# Fitting a helical minibinder to a DinB-like domain

The site on this DinB-like domain-containing protein from Bacillaceae mixes histidines, charged side chains and aromatic rings across helices, strands and loops. A binder has to cover the greasy parts while giving partners to any polar groups it shields from water.

Target sequence: MKLQLDTSRKEVVQSVEMVSEDEMNLKPTDTTWSISQVLEHLYKTEKEITKAIHYTLTLPEQEPLPDKPIALTLDRTFKIKAKNSIVPSEKKMNKQQLLTDLESSRKELFTLIDSIPNDIDLTTRGFIHPAFKTLSLKQWIEFIGYHERRHLEQIHEIKDAVRKRNTSAQSKS

Starting binder, an 81-residue miniprotein: QKEYDVENMTAEEFGEALYEIQKENVDDAEKAVEEAKELYEEVMEDGNLSEAEKIEAEIQYNLRMLFLEDARDAFYALKKR

Backbone model:
């Protein structure tokens, strides 16, 4: 459980090590996220899931919840160039601060997990996921890893796209 | 859930099927947000509900908004010009 989360987080941090501050905040198109926006989404989602796990642990146990196919979270379908519909404001975020926020959200999650007595069954409590219906707490923790890996693939795609733009700008026409 | 014959699809037909799937995912996520927002507003206005009930409604609303971001991100990547 925690080993899989450590692995996915390590890969995310590694994926941005050689990304400049400017590249972190470039959007491939007006309707796609920057790497900074992906990282912000990751830590905010993890913090909300951590809150939900905390409150769900206070609820009565129920029948063990069946495993759902959460690995489908990894499936990012084919990319097609998107139209510009609504342009969010371009806020530049600091890479080191985003990495600190990611570290903080993971620490909060692991502190919560470490606080759970070993005799607590993580399959007898859960809460609703919009796509999978009710997930057990066990699968919610696993989902954090799958969700992070989905966005790791997105980070790689953004890196490739923004570096092609930089190469074109460097060529100067 | 629709069943697609991927082996006999043209690239255009496959792209149209993926667009439809992702559009449905966004529509479902938007509906889920609207429902969670309505419940959240009702819960926050009801003076007789517990703090735990208010926290649960807020968490469900926030999570659905974050997952709508995921659905929109996937859809915009597939959107045709």
């Amino acid at each position: 459980m925690k080993l899989q989360l450590d692995t996915s987080r390590k890969e995310v941090v590694q994926s941005v090590e050689m990304v400049s501050e400017d590249e972190m905040n470039l959007k491939p198109t007006d309707t796609t996220w920057s790497i900074s926006q992906v990282l912000e989404h990751l830590y905010k989602t993890e913090k909300e899931i951590t809150k939900a796990i905390h409150y769900t642990l206070t609820l009565p146990e129920q029948e063990p919840l069946p495993d759902k196919p959460i690995a489908l979270t990894l499936d990012r379908t084919f990319k097609i160039k998107a139209k510009n519909s609504i342009v969010p404001s371009e806020k530049k975020m600091n890479k080191q601060q985003l990495l600190t926020d990611l570290e903080s959200s993971r620490k909060e999650l692991f502190t919560l997990i470490d606080s759970i007595p070993n005799d607590i069954d993580l399959t007898t409590r859960g809460f609703i996921h919009p796509a999978f219906k009710t997930l057990s707490l066990k699968q919610w923790i696993e989902f954090i890893g799958y969700h992070e890996r989905r966005h790791l693939e997105q980070i790689h795609e953004i890196k490739d796209a923004v570096r092609k733009r930089n190469t074109s700008a460097q060529s100067k026409s | 859930q629709k069943e697609y014959d991927v082996e006999n699809m043209t690239a255009e037909e496959f792209g149209e099927a993926l667009y439809e799937i992702q559009k449905e995912n966004v529509d479902d996520a938007e509906k889920a947000v609207e429902e969670a927002k309505e419940l959240y507003e009702e819960v926050m206005e009801d003076g007789n509900l517990s703090e735990a009930e208010k926290i649960e409604a807020e968490i469900q609303y926030n999570l659905r908004m974050l997952f709508l971001e995921d659905a929109r991100d996937a859809f915009y990547a597939l959107k045709k010009r």

Every structure and outcome here comes from prediction, and no affinity has been measured. Each round changes the current lead, the best design so far, and is compared with it. All changes are to the binder.

## Round 1: D73Q/R81Q

Binder D73 in helix 2 and R81 at the C-terminus both become glutamine. The starting design has no reliable pose, so neither has contacts to report. Computed binding goes up sharply, and the pair is carried forward.

Q73 lies against target T32 and W33 and hydrogen-bonds to the backbone of T31 and W33, while binder Q81 makes no lasting contact. A neutral amide suits exposed backbone, but the gain could come from either change.

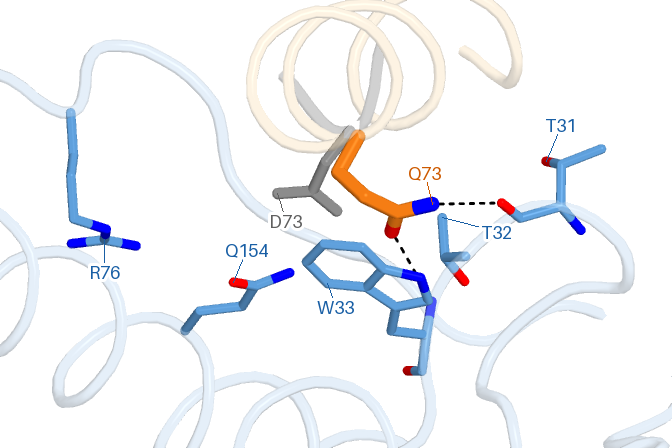
D73Q near target T31, T32 and W33, with the old side chain gray, the new one orange and target residues blue. Dashes in these pictures mark polar contacts in a single prediction; only those that persist from model to model count as bonds in the text.

## Round 2: E56K/K80N

In helix 2, binder E56 packs against and hydrogen-bonds to target Y55, and binder K80 forms a salt bridge with target D30. Changing both is predicted to boost binding, and this becomes the current lead.

K56 keeps only the packing on Y55. N80 gives up the salt bridge, hydrogen-bonds to target T29 and rests against T29 and K83. Binder Q81 also gains a hydrogen bond to the backbone of target K79. The binder's end may be better seated, though neither change is tested alone.

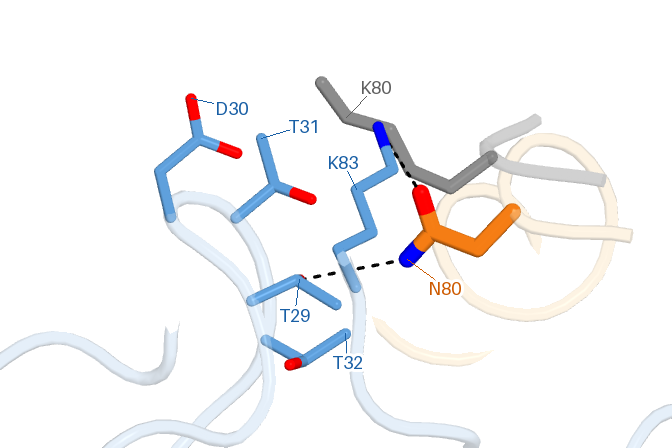
K80N beside target T29, D30 and K83.

## Round 3: Q73D

Binder Q73, bonded to the backbone of target T31 and W33, returns to aspartate. Predicted affinity is essentially unchanged, and the lead keeps Q73.

D73 still touches W33 but trades the backbone bonds for a salt bridge with target R76 and a hydrogen bond to Q154. Binder L66 loses contact with target H41. The two polar arrangements appear roughly equivalent here, so glutamine at 73 may not explain round 1 by itself.

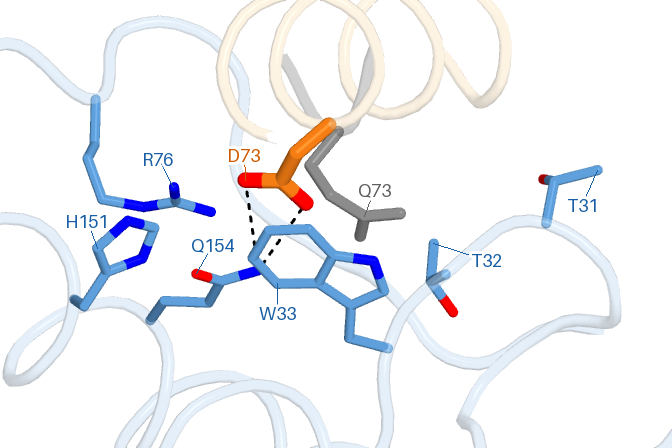
Q73D among target T31, W33, R76 and Q154.

## Round 4: L78I

Binder L78, late in helix 2, leans on target F78 and becomes isoleucine. Computed binding holds steady, and the change is not kept.

I78 meets the same ring, and binder L63 picks up target I49. Either isomer seems to supply enough nonpolar surface.

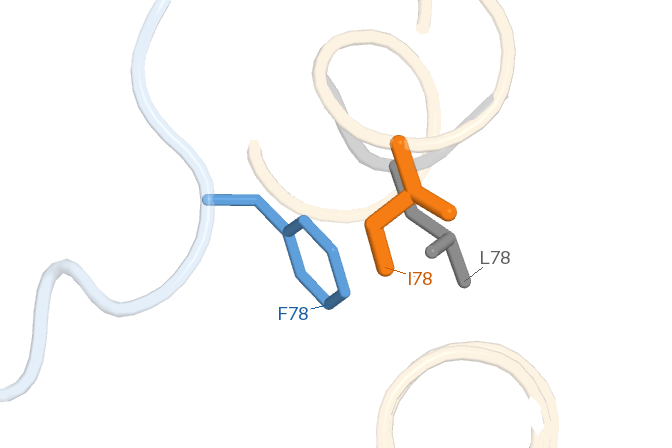
L78I next to target F78.

## Round 5: L18R

Binder L18 in helix 1 also packs against target F78. With arginine in its place, predicted affinity decreases steeply, and the lead stands.

No dependable pose remains. This single change shows that position 18 is sensitive. Leucine may be needed to cover the ring, to hold the binder's helices together, or both.

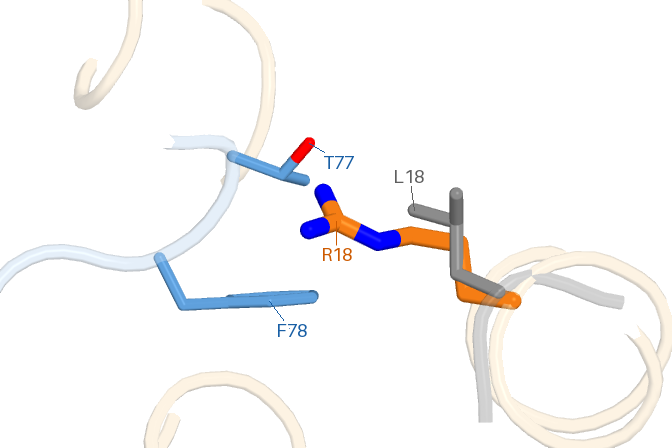
L18R near target T77 and F78, with the variant laid onto the earlier design's pose.

## Round 6: L18D/E69Y

Binder L18, against target F78, becomes aspartate. Binder E69 in helix 2, which packs on target W33 and hydrogen-bonds to H41, becomes tyrosine. Computed binding goes down heavily, and the pair is dropped.

The variant cannot be placed with confidence. Another charge at 18 echoes round 5, but losing the carboxylate beside H41 could also contribute.

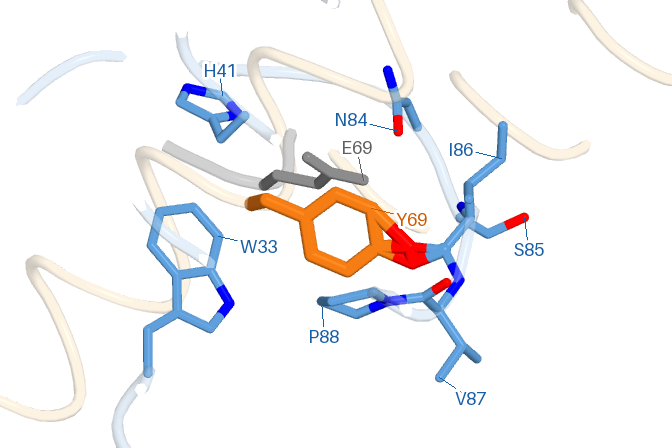
E69Y near target W33, H41 and the stretch from N84 to P88.

## Round 7: L66V/Q81E

Binder L66 in helix 2 spans target H41, K44, T45 and E48. Binder Q81 touches target F78 and bonds to the K79 backbone. The pair of changes is predicted to diminish binding and is set aside.

V66 reaches only T45, and E81 just grazes target F78 and K81 without the backbone bond. Binder L63 gains target I49. Valine is probably too short for this patch, and glutamate lacks glutamine's side-chain donor, so either could be costly.

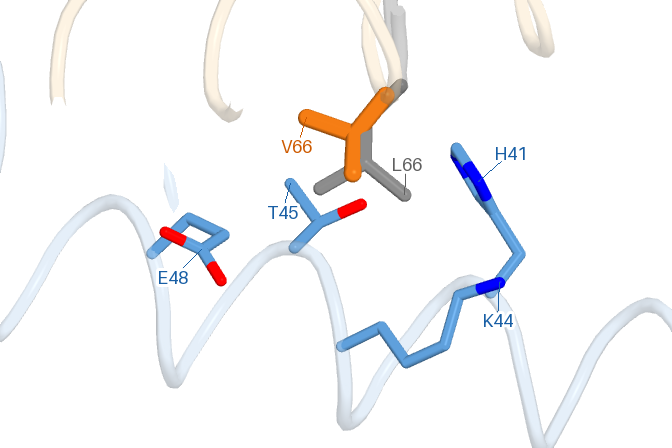
L66V facing target H41, K44, T45 and E48.

## Round 8: D70Y/Q81M

Binder D70 in helix 2 hydrogen-bonds to target H41, H147 and H151, and becomes tyrosine. Binder Q81, bonded to the target K79 backbone, becomes methionine. Predicted affinity decreases greatly, so neither change is kept.

There is no trustworthy pose. A compact carboxylate can accept hydrogen bonds from clustered histidines in a way a bulky phenol probably cannot, though methionine also removes the amide at 81.

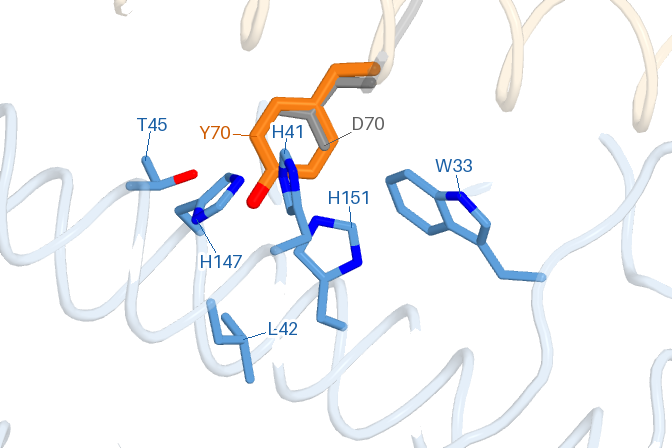
D70Y near target H41, H147 and H151, with the variant laid onto the earlier design's pose.

## Round 9: L63V/L78H

Binder L63, midway along helix 2, packs against target E48 and F127, while binder L78 meets target F78. With both changed, computed binding goes down a long way, and the lead is retained.

The prediction settles on no clear pose. Shortening one leucine and making the other polar could weaken separate nonpolar patches, and their shares are unknown.

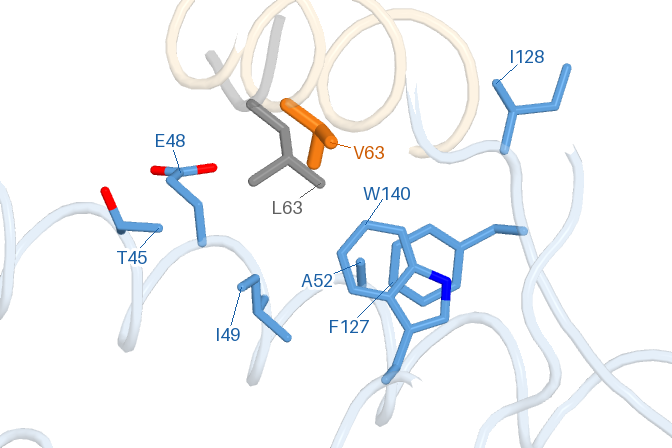
L63V near target E48, I49, F127 and W140.

## Round 10: L18F/D70L

Binder L18, on target F78, becomes phenylalanine, and binder D70, at the target's histidines, becomes leucine. This is predicted to diminish binding severely and is discarded.

Again no pose is convincing. Leucine is close to aspartate in shape, but its side chain cannot hydrogen-bond, which could leave the histidines unsatisfied. Phenylalanine keeps position 18 nonpolar but may be too large.

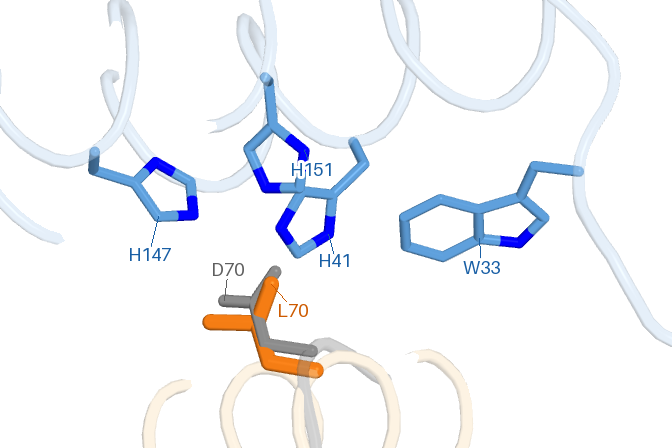
D70L near target H41, H147 and H151, with the variant laid onto the earlier design's pose.

## Round 11: I59V/D70K

Binder I59 in helix 2 rests on target K51 and A52 and is trimmed to valine, while the histidine-bound D70 becomes lysine. A large decrease in predicted affinity follows, and the lead stays.

The pose is again uncertain. Every variant lacking D70 has fared this way, suggesting that the histidines favor a small acidic partner, although each carries a second change.

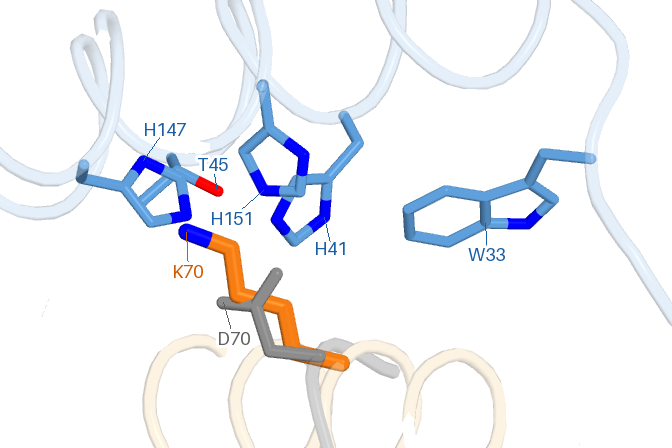
D70K near target H41, H147 and H151, with the variant laid onto the earlier design's pose.

## Round 12: K56F/L63Y

Binder K56 lies on target Y55, and binder L63 on target E48 and F127. Both become aromatic. Computed binding goes down, and the pair is not adopted.

F56 touches target A52 and Y55. Y63 keeps F127 and hydrogen-bonds to the I128 backbone, but leaves E48. Binder F67 gains target T45, and binder D70 a salt bridge with target R150. These added contacts do not explain the decline.

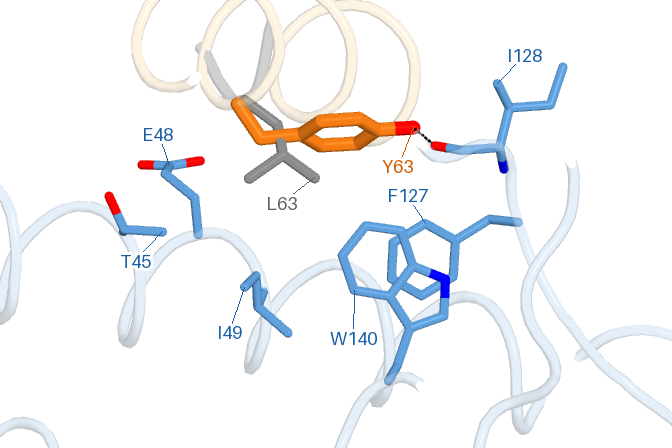
L63Y among target E48, F127 and I128.

## Round 13: N62S/L63V

In helix 2, binder N62 packs against and hydrogen-bonds to target E48, and neighboring L63 contacts target E48 and F127. With both shortened, predicted affinity decreases markedly, and the lead is unchanged.

S62 preserves the E48 contacts, but V63 loses F127 and only brushes target E48 and W140. Binder L66 loses target H41, while binder D70 gains a salt bridge with target R150. Together with round 9, this suggests that valine underfills position 63, though it is never tested alone.

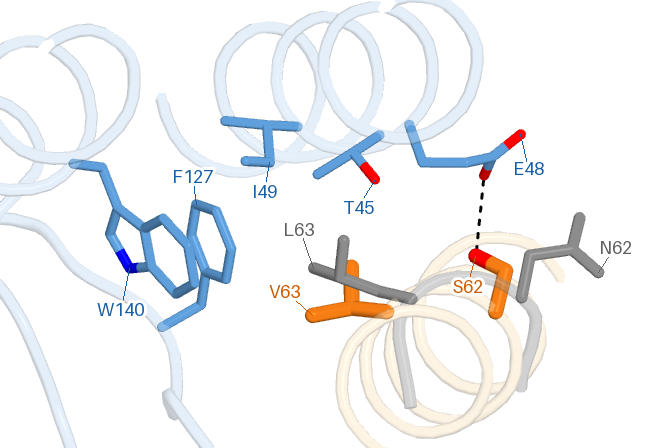
L63V/N62S facing target E48, F127 and W140.

## Round 14: A77I

Binder A77, near the end of helix 2, touches target F78 and is enlarged to isoleucine. The change is predicted to boost binding and joins the current lead.

I77 keeps target F78 and also reaches target I80. The larger side chain probably covers nonpolar loop surface that alanine leaves open, and here the gain belongs to a single change.

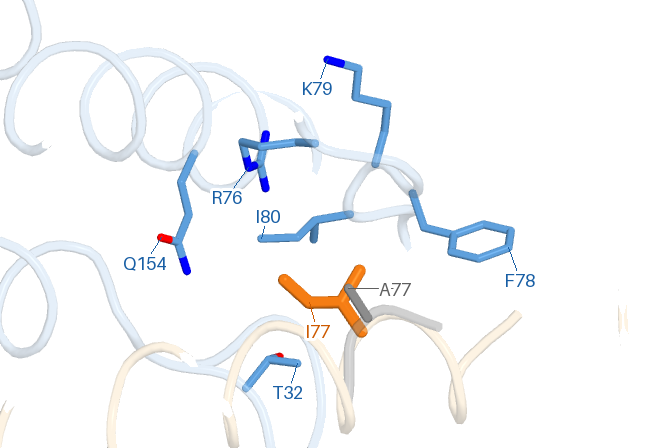
A77I beside target F78 and I80.

## Round 15: R64F/E69L

Binder R64 in helix 2 scarcely contacts target I128, while binder E69 packs on target W33 and bonds to H41. Both become hydrophobic. Computed binding goes down substantially, and the pair is dropped.

The binder shifts. F64 lies on target I128, H129 and P130, and L69 on W33 and P88, without the H41 bond. Binder Q60, N62 and F67 gain contacts too, but binder L18 and I77 lose target F78, and I77 also loses target I80. The new packing seems to come at the expense of that loop.

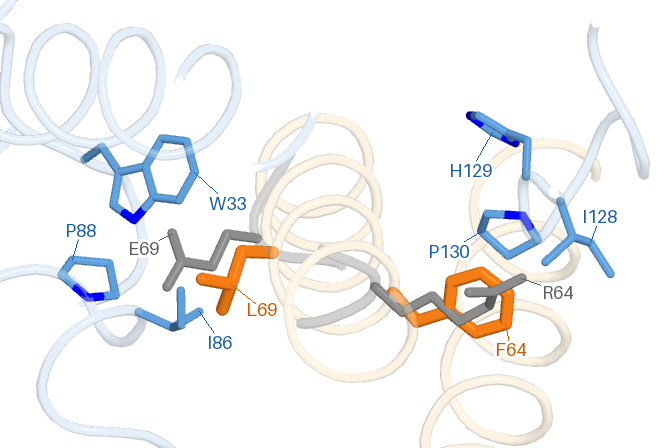
E69L/R64F near target W33, P88, I128, H129 and P130, with the old binder laid onto the new pose.

## Round 16: F14Y

Binder F14 in helix 1 has no persistent target contact and becomes tyrosine. Predicted affinity stays about level, and the lead keeps F14.

Y14 makes no lasting contact either, so the added hydroxyl apparently has little bearing on the interface.

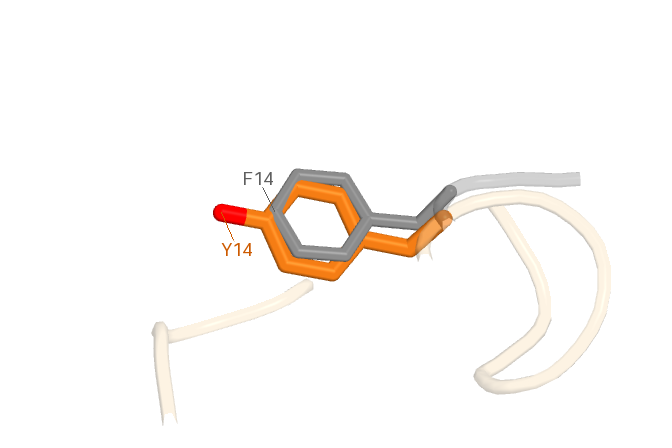
F14Y, with no target residue close enough to be drawn.

## Round 17: Q73D/Q81R

Binder Q73, on the backbone of target T31 and W33, and binder Q81, on target F78 and K79, revert to their starting residues. The reversal is predicted to diminish binding strongly and is not kept.

The pose moves. D73 forms salt bridges with target R76 and R150 and bonds to Q154, while R81 finds no stable partner. Binder I77 loses target F78, and binder N80 loses target T29. Since Q73D alone was neutral in an earlier lead, arginine at 81, alone or combined with D73, is the likelier cause.

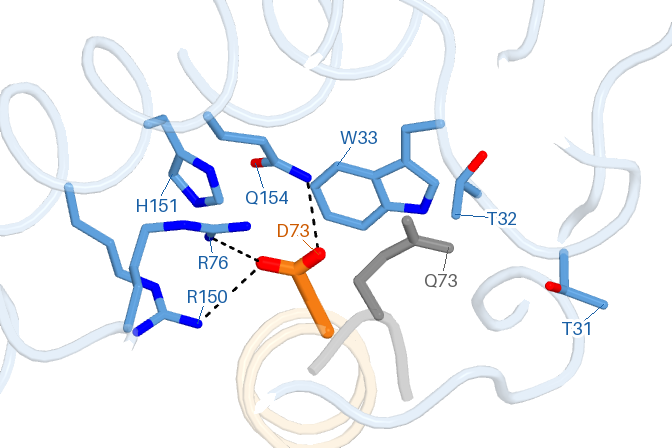
Q73D among target W33, R76, R150 and Q154.

## What this target wants from a binder

The best design comes from round 14 and carries E56K/D73Q/A77I/K80N/R81Q. Its modelled interface is confident, and its computed binding is far above that of the start.

Final binder: QKEYDVENMTAEEFGEALYEIQKENVDDAEKAVEEAKELYEEVMEDGNLSEAEKIKAEIQYNLRMLFLEDARQAFYILKNQ

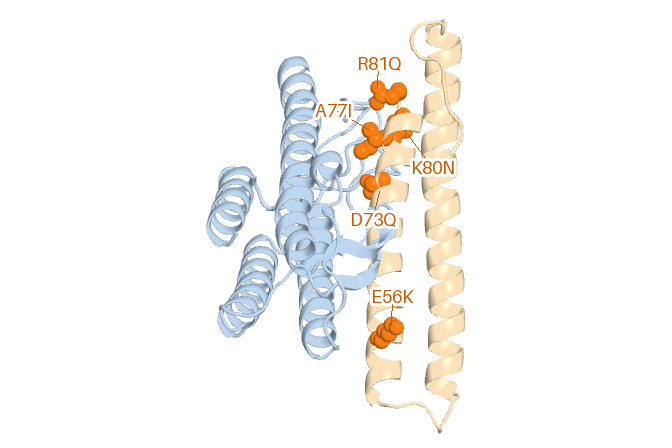
The whole final complex, with the target pale blue, the binder pale orange and side chains that differ from the start as orange spheres.

The predictions favor a long helix with a polar center. Binder D70 supplies a short carboxylate to target H41, H147 and H151, and binder E69 also bonds to H41. Alongside, they favor full-length leucines at binder 63, against target E48, I49 and F127, and at 66, across target H41 to E48. Binder K56, I59 and N62 extend the contact along that target helix. Binder F67, never varied, packs on target H129, P130, W140 and F143.

Around target F78, the predictions favor aliphatic side chains: leucine at binder 18, isoleucine at 77, and leucine or isoleucine at 78. Neutral amides at binder 73, 80 and 81 suit the nearby loop backbone and threonines, although aspartate at 73 is tolerated in a design that keeps Q81.

The clearest thing to avoid is arginine at binder 18. On the evidence of paired changes, the predictions also disfavor replacing D70 or E69, shortening L63 or L66, placing a charge at 81, and adding hydrophobic contacts that draw the binder away from the target's F78 loop.